A glutamate on a loop of the target, an ABM domain-containing protein from Tenacibaculum, meets both chains of the antibody Fv designed against it. All structures and outcomes here come from computation, and none from experiment.

Target: MKKVIIVHLEIKQESRESFMKETFSITSKSKEEIGCLEYNVLENCYSENKFMIYEVYENNKAFDDHKESEHYKKYISFVMPILAKEPVIEIY

Starting design: VH: QVQLVQSGAEVKKPGSSVKVSCKASGGIFRRYVISWVRQAPGQGLEWMGGIIPRDGTANYAQKFQGRVTITADESTSTAYMELSSLRSEDTAVYYCARHNLYGPSLQFWGQGTLVTVSS VL: DIVMTQSPDSLAVSLGERATINCKSSQSYLSELLMKPGLAWYQQKPGQPPKLLIYWASNRASGVPDRFSGSGSGTDFTLTISSLQAEDVAVYYCQQNNDGIITFGQGTKVEIK

The predicted pose of the binder on its target:
Amino acid sequence: MKKVIIVHLEIKQESRESFMKETFSITSKSKEEIGCLEYNVLENCYSENKFMIYEVYENNKAFDDHKESEHYKKYISFVMPILAKEPVIEIY
Amino acid sequence: QVQLVQSGAEVKKPGSSVKVSCKASGGIFRRYVISWVRQAPGQGLEWMGGIIPRDGTANYAQKFQGRVTITADESTSTAYMELSSLRSEDTAVYYCARHNLYGPSLQFWGQGTLVTVSS
Amino acid sequence: DIVMTQSPDSLAVSLGERATINCKSSQSYLSELLMKPGLAWYQQKPGQPPKLLIYWASNRASGVPDRFSGSGSGTDFTLTISSLQAEDVAVYYCQQNNDGIITFGQGTKVEIK
Repeated sequence: MKKVIIVHLEIKQESRESFMKETFSITSKSKEEIGCLEYNVLENCYSENKFMIYEVYENNKAFDDHKESEHYKKYISFVMPILAKEPVIEIY
Repeated sequence: QVQLVQSGAEVKKPGSSVKVSCKASGGIFRRYVISWVRQAPGQGLEWMGGIIPRDGTANYAQKFQGRVTITADESTSTAYMELSSLRSEDTAVYYCARHNLYGPSLQFWGQGTLVTVSS
Repeated sequence: DIVMTQSPDSLAVSLGERATINCKSSQSYLSELLMKPGLAWYQQKPGQPPKLLIYWASNRASGVPDRFSGSGSGTDFTLTISSLQAEDVAVYYCQQNNDGIITFGQGTKVEIK
């Protein structure tokens, strides 16, 4: 059964450049995972620095593999300090 | 902008039930957890349970299992907590609070509802 | 259910001095999504609802002064007020969210010495 992850992020303005760079990196690496079906980063066109990451995985195992990856762990350690607000995560 | 507005104070007799409401505004009601926390006079904070309005999934503290029922109505953006078989030790201020599904932060709190249980 | 134990139960500190509050959980919990403890700290003054100070063990909430900091991991956590102000007189609570089950510590009353 497919796993859909929706992550809402609000980024501190001074961290926007580094956010874009690191988020491109995790996007590229995540798309190389066999079980990753979608990994898309979207910005609210009316609110700068409000992003949504839309992720789809083949099944629970594929999402677990993503969470165990080095690019995931690196990204989480990077992104948490630069958030303006607590992230909102939805899992379906 | 998120506001949680609770129903007014109540005086109840032992053995009866009370139902407190918590109306949420300024956000997307269905995507967050609404928790209920009580505080007896001079005592600490005590989590009673919480609900995810989107699917109606509720969790309860062991102490209150069987006496508390938490529900949500998405059409009115309102959560409810009903506590049955009231005793004098249930006299407390009852708060609702909102937090993210995958986070610990009770950032938004209602004003509190005093429930007094006396004979 | 997890038990959260704070120490001390009350604390008297001179203005401008450091106040330290400890919180110990009966079980370690780490969010696998965010790789951070689901641990928060709250300040409560009489007649008011609690106010969030710290979330994810070490993140300061918006509008909270720099003198407040959180630290710790595993089962042991600390709230530090680096230079106590008169307005910091309150009861402080730690709180853990373990997979949807929330537990508060018993509270620590902080007073001016």

Binder residues carry H: (heavy chain) or L: (light chain), while target residues, such as that glutamate, E86, have no prefix. Numbering is sequential along each chain. Each variant is made from and compared with the parent, the best design so far.

Problem: What does L:L34Y, in CDR-L1, do?

Solution: Predicted affinity is about the same, and the parent stays. Tyrosine keeps leucine's contacts with M80 and I89 and adds P87. Losses elsewhere may offset this, as L:M35 leaves K73 and L:W56 loses its hydrogen bond to E86.

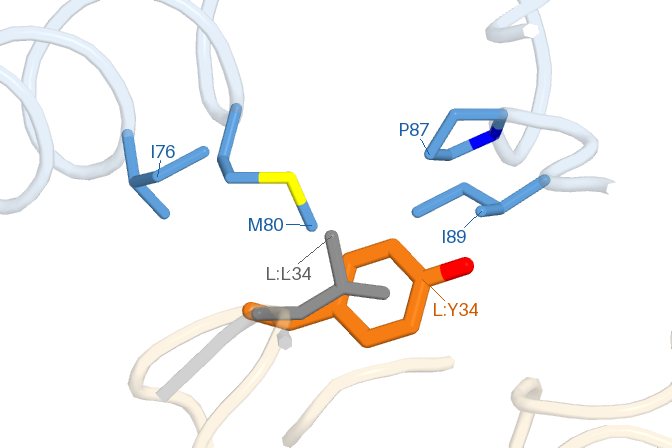
L:L34Y beside I76, M80, P87 and I89, with the old side chain gray, the new one orange and target residues blue. Only one of the repeated predictions is pictured each time, with dashes for its possible hydrogen bonds; the text goes by what most predictions agree on, which may be fewer bonds.

Problem: How does L:K36R, in the same loop, fare?

Solution: It is expected to help, and becomes the parent. Both side chains rest against M80. Arginine's flat guanidinium group may cover methionine better, though the contacts show no difference.

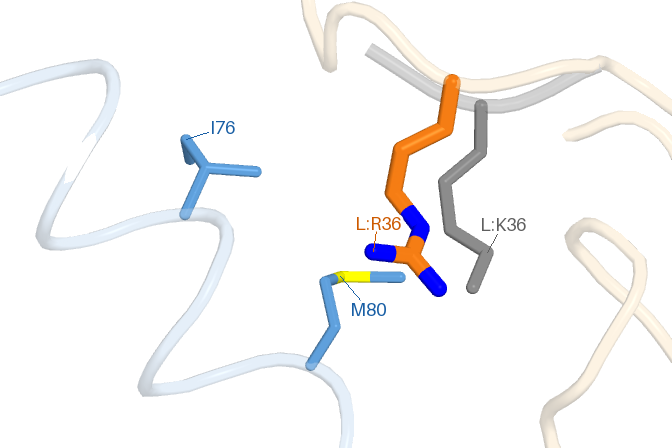
L:K36R near I76 and M80.

Problem: What follows from L:W56R, in CDR-L2?

Solution: Predicted affinity is far lower, so the edit is dropped. Tryptophan lies against M80, whereas the arginine variant cannot be placed reliably on the target. A flexible, charged side chain is probably a poor substitute for a broad ring here.

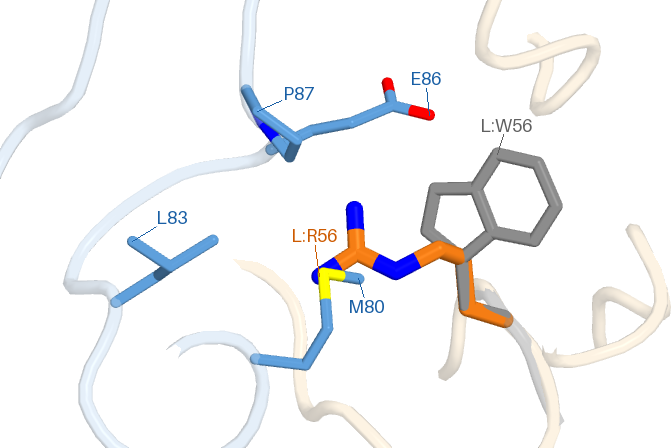
L:W56R laid onto the parent's pose, with M80, L83, E86 and P87.

Problem: What happens with H:R31V/L:E32H, in CDR-H1 and CDR-L1?

Solution: The modelled interface deteriorates, and neither edit is kept. In the parent, H:R31 forms a salt bridge with E90, and L:E32 with K67. Valine and histidine only graze those partners. The lost charge pairing is the likely cause, though each edit's share is unknown.

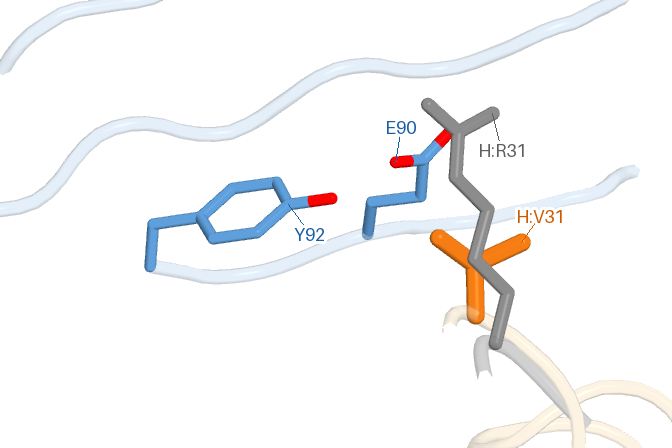
H:R31V with E90 and Y92.

Problem: How does H:S105K, in CDR-H3, compare with the parent?

Solution: It is expected to reduce affinity sharply, and serine stays. Serine hydrogen-bonds to E86, but with lysine no dependable binding arrangement emerges. Although its charge complements glutamate, lysine may be too long for the space.

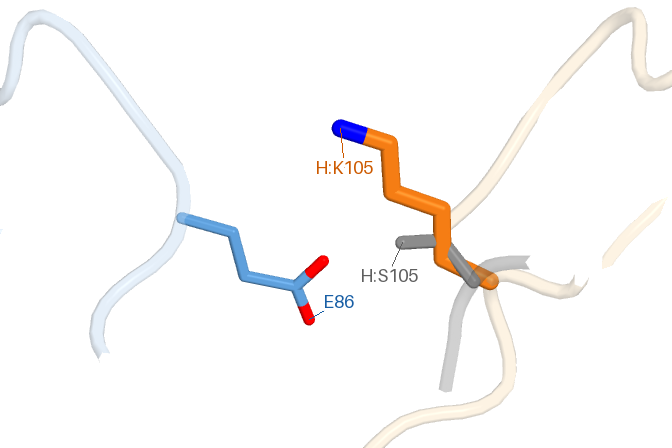
H:S105K next to E86.

Problem: What about L:E32Y/L:Y55L, in CDR-L1 and the framework?

Solution: Predicted affinity is much lower, and the pair is discarded. L:Y32 trades the K67 salt bridge for hydrogen bonds to D64 and K67. L:Y55 had pressed against E86 and hydrogen-bonded to its backbone, while leucine hardly reaches it. Either loss could outweigh the new contacts.

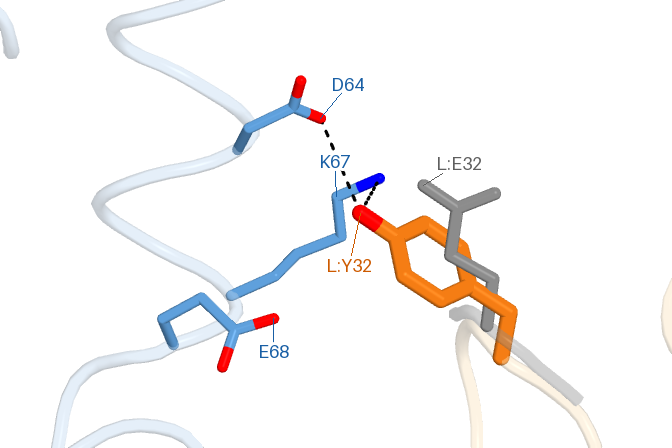
L:E32Y among D64, K67 and E68.

Problem: What is the effect of L:L33M/L:Y55S, in those same regions?

Solution: The pair is expected to hurt, so the parent stands. Methionine preserves leucine's contacts with F63, I89 and I91 and its backbone hydrogen bond to Y72. Serine loses tyrosine's hold on E86, making it the likelier cause, even though H:Q107 and L:W56 gain contacts with that glutamate.

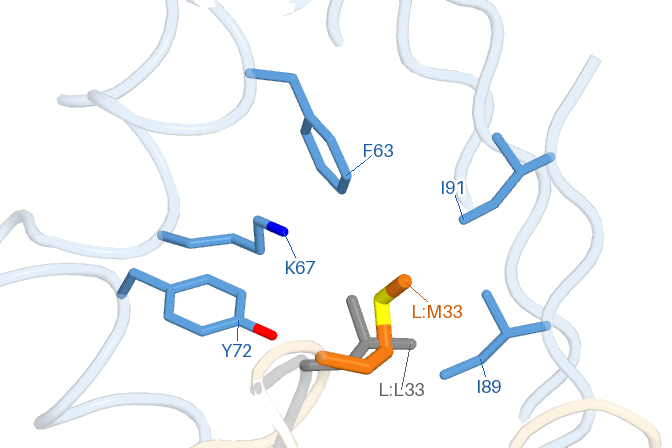
L:L33M with F63, K67, Y72, I89 and I91.

Problem: What does H:S105Y do in CDR-H3?

Solution: The modelled interface deteriorates severely, and the edit is set aside. Serine's hydroxyl bonds to E86; tyrosine also offers a hydroxyl, yet leaves the binder's placement uncertain. Together with the lysine result, this suggests a limit on size.

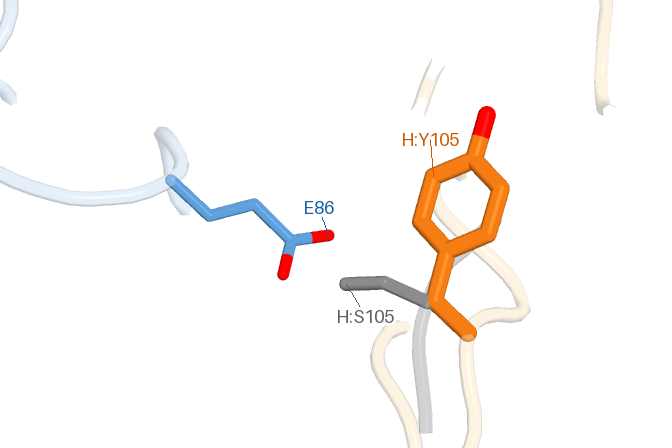
H:S105Y next to E86.

Problem: How does L:M35K, in CDR-L1, turn out?

Solution: Predicted affinity is higher, and the edit is carried forward. Methionine touched K73 and I76 at the start but has no stable contact in the parent. Lysine forms a salt bridge with E68, hydrogen-bonds to the K67 backbone and lies along Y72. Its charged tip and hydrocarbon stem both appear to suit this helical surface.

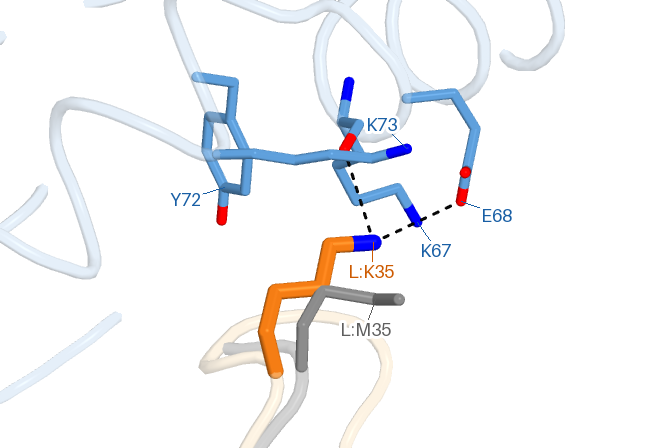
L:M35K with K67, E68, Y72 and K73.

Problem: What comes of L:L33Y/L:Y55Q, in CDR-L1 and the framework?

Solution: These edits are expected to hurt greatly and are not kept. The variant has no trustworthy placement, so its contacts are unknown. Tyrosine may crowd leucine's site at F63, I89 and I91, while glutamine removes the ring that lay against E86.

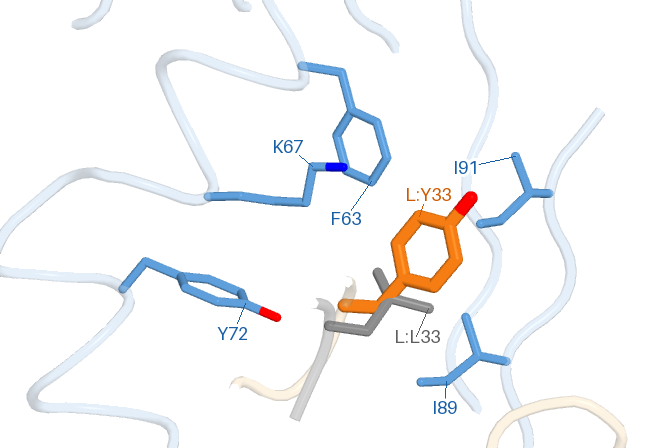
L:L33Y with F63, K67, Y72, I89 and I91.

Problem: How does H:P104A/L:E32D, in CDR-H3 and CDR-L1, fare?

Solution: The modelled interface improves, giving a new parent. Proline only brushes E86, whereas alanine, which has the backbone NH that proline lacks, hydrogen-bonds to it. The shorter aspartate keeps the K67 salt bridge and now nestles against that lysine, though it remains near the like-charged D64 and E68. Either edit or both may contribute.

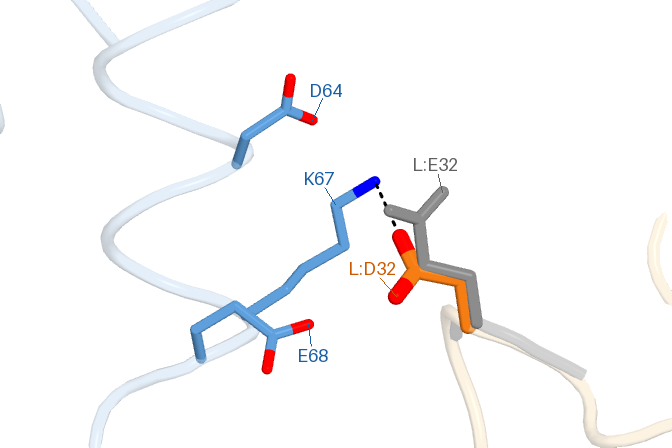
L:E32D among D64, K67 and E68.

Problem: What happens with the aromatic swaps H:Y102W/L:Y55F, in CDR-H3 and the framework?

Solution: Predicted affinity is far lower, and both tyrosines stay. Tryptophan covers I89 and I91 as H:Y102 did. Phenylalanine touches A84, K85 and E86 but has no hydroxyl to bond to the E86 backbone. Meanwhile H:N100 loses its hydrogen bond to E86, L:L33 leaves I91 and L:L34 leaves M80. Despite new contacts from L:W56, this suggests a wider disturbance that either edit could cause.

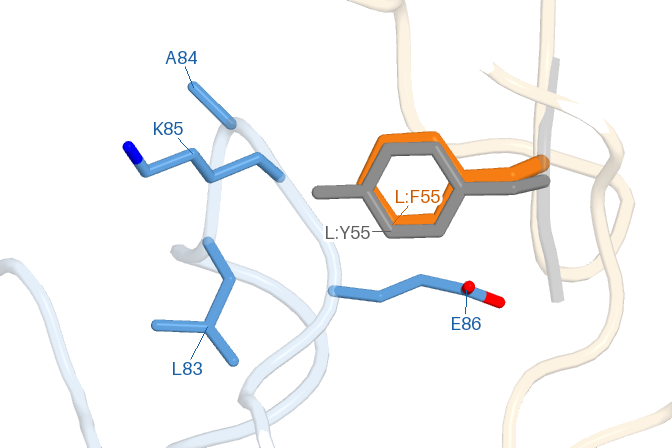
L:Y55F beside L83, A84, K85 and E86.

Problem: What does L:G38A, in CDR-L1, do?

Solution: Predicted affinity is essentially unchanged, and the parent is retained. Neither glycine nor alanine makes lasting contact with the target, so the added methyl seems to matter little on its own.

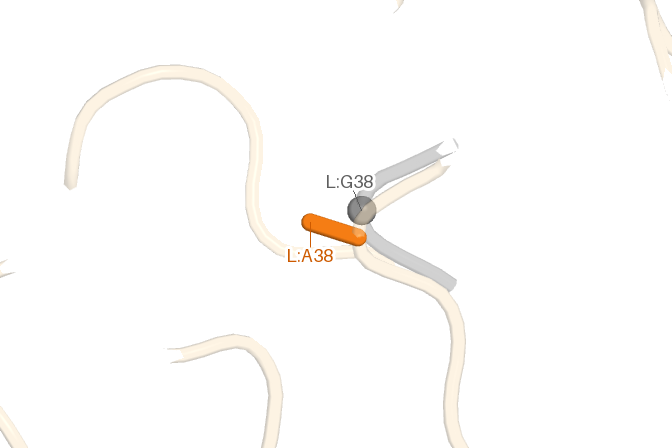
L:G38A, with no target residue close enough to draw.

Problem: And L:L30Y/L:G38A, both in that loop?

Solution: The combination is expected to enhance affinity and becomes the parent. Since L:G38A alone makes little difference, L:L30Y appears responsible, by itself or together with the alanine. Neither position steadily touches the target before or after, so the contacts do not explain the gain.

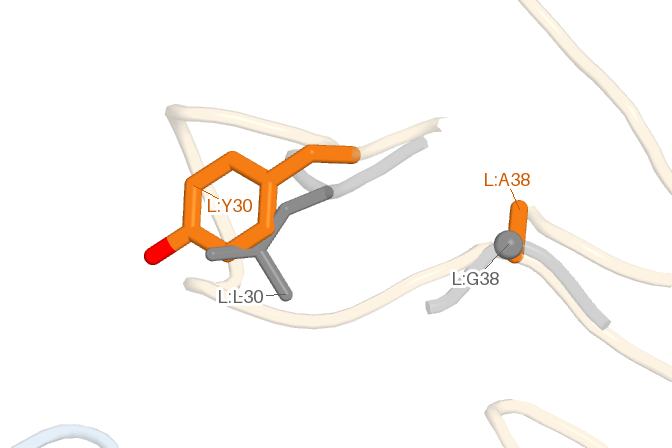
L:L30Y/L:G38A, with no target residue close enough to draw.

Problem: What results from L:L33Y/L:L34W, also in CDR-L1?

Solution: The modelled interface deteriorates greatly, and both leucines remain. Tyrosine keeps F63 and I89, loses I91, adds packing with V7, K67 and Y72, and hydrogen-bonds to E55. Tryptophan spreads beyond M80 to I76, P87 and I89. However, the hydrogen bond from H:N100 shifts from E86 to the P87 backbone. The added bulk may displace the binder, so broader contact need not mean a better fit.

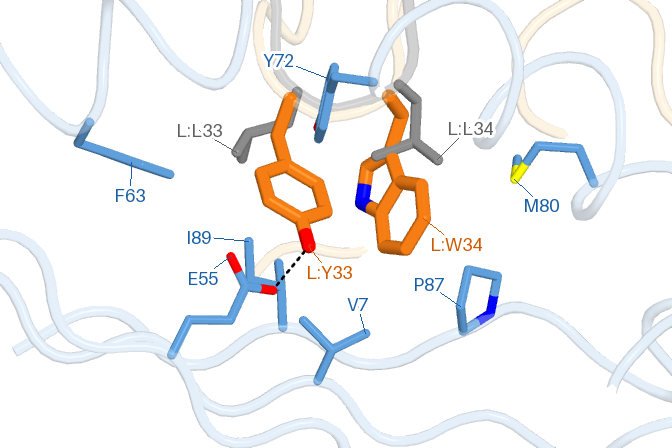
L:L33Y/L:L34W with V7, E55, F63, Y72, M80, P87 and I89.

The best design overall carries H:P104A/L:L30Y/L:E32D/L:M35K/L:K36R/L:G38A, and its predicted affinity is far higher than the starting design's.

Final design: VH: QVQLVQSGAEVKKPGSSVKVSCKASGGIFRRYVISWVRQAPGQGLEWMGGIIPRDGTANYAQKFQGRVTITADESTSTAYMELSSLRSEDTAVYYCARHNLYGASLQFWGQGTLVTVSS VL: DIVMTQSPDSLAVSLGERATINCKSSQSYYSDLLKRPALAWYQQKPGQPPKLLIYWASNRASGVPDRFSGSGSGTDFTLTISSLQAEDVAVYYCQQNNDGIITFGQGTKVEIK

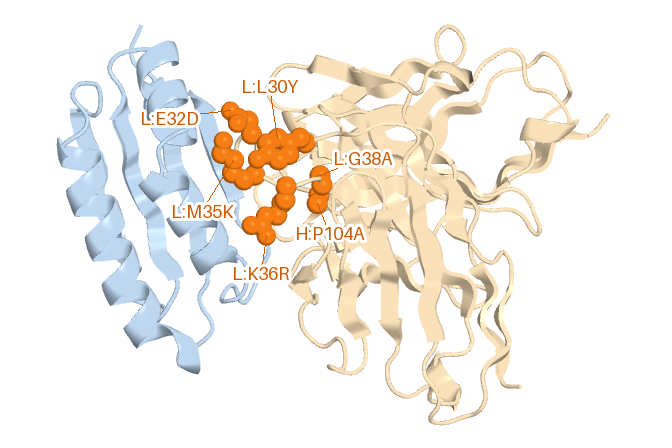
The final complex, with the target pale blue, the binder pale orange and side chains that differ from the start as orange spheres.

The predictions favor a binder that surrounds E86 with neutral hydrogen-bond donors: H:N100, the backbone of H:A104, a small H:S105, and the aromatic L:Y55 and L:W56. They favor L:L33 against F63, I89 and I91, with H:Y102 sharing the isoleucines, and L:L34, L:R36 and L:W56 around M80. Complementary charges complete the modelled interface, pairing H:R31 with E90, L:D32 with K67 and L:K35 with E68. Away from the target, L:Y30 alongside L:A38 is also favored.

The predictions argue against a large side chain at H:S105 and against arginine at L:W56. On the less direct evidence of paired edits, they also discourage removing the salt bridges, putting bulky aromatics at L:L33, and replacing L:Y55, whose ring and hydroxyl both engage the E86 loop.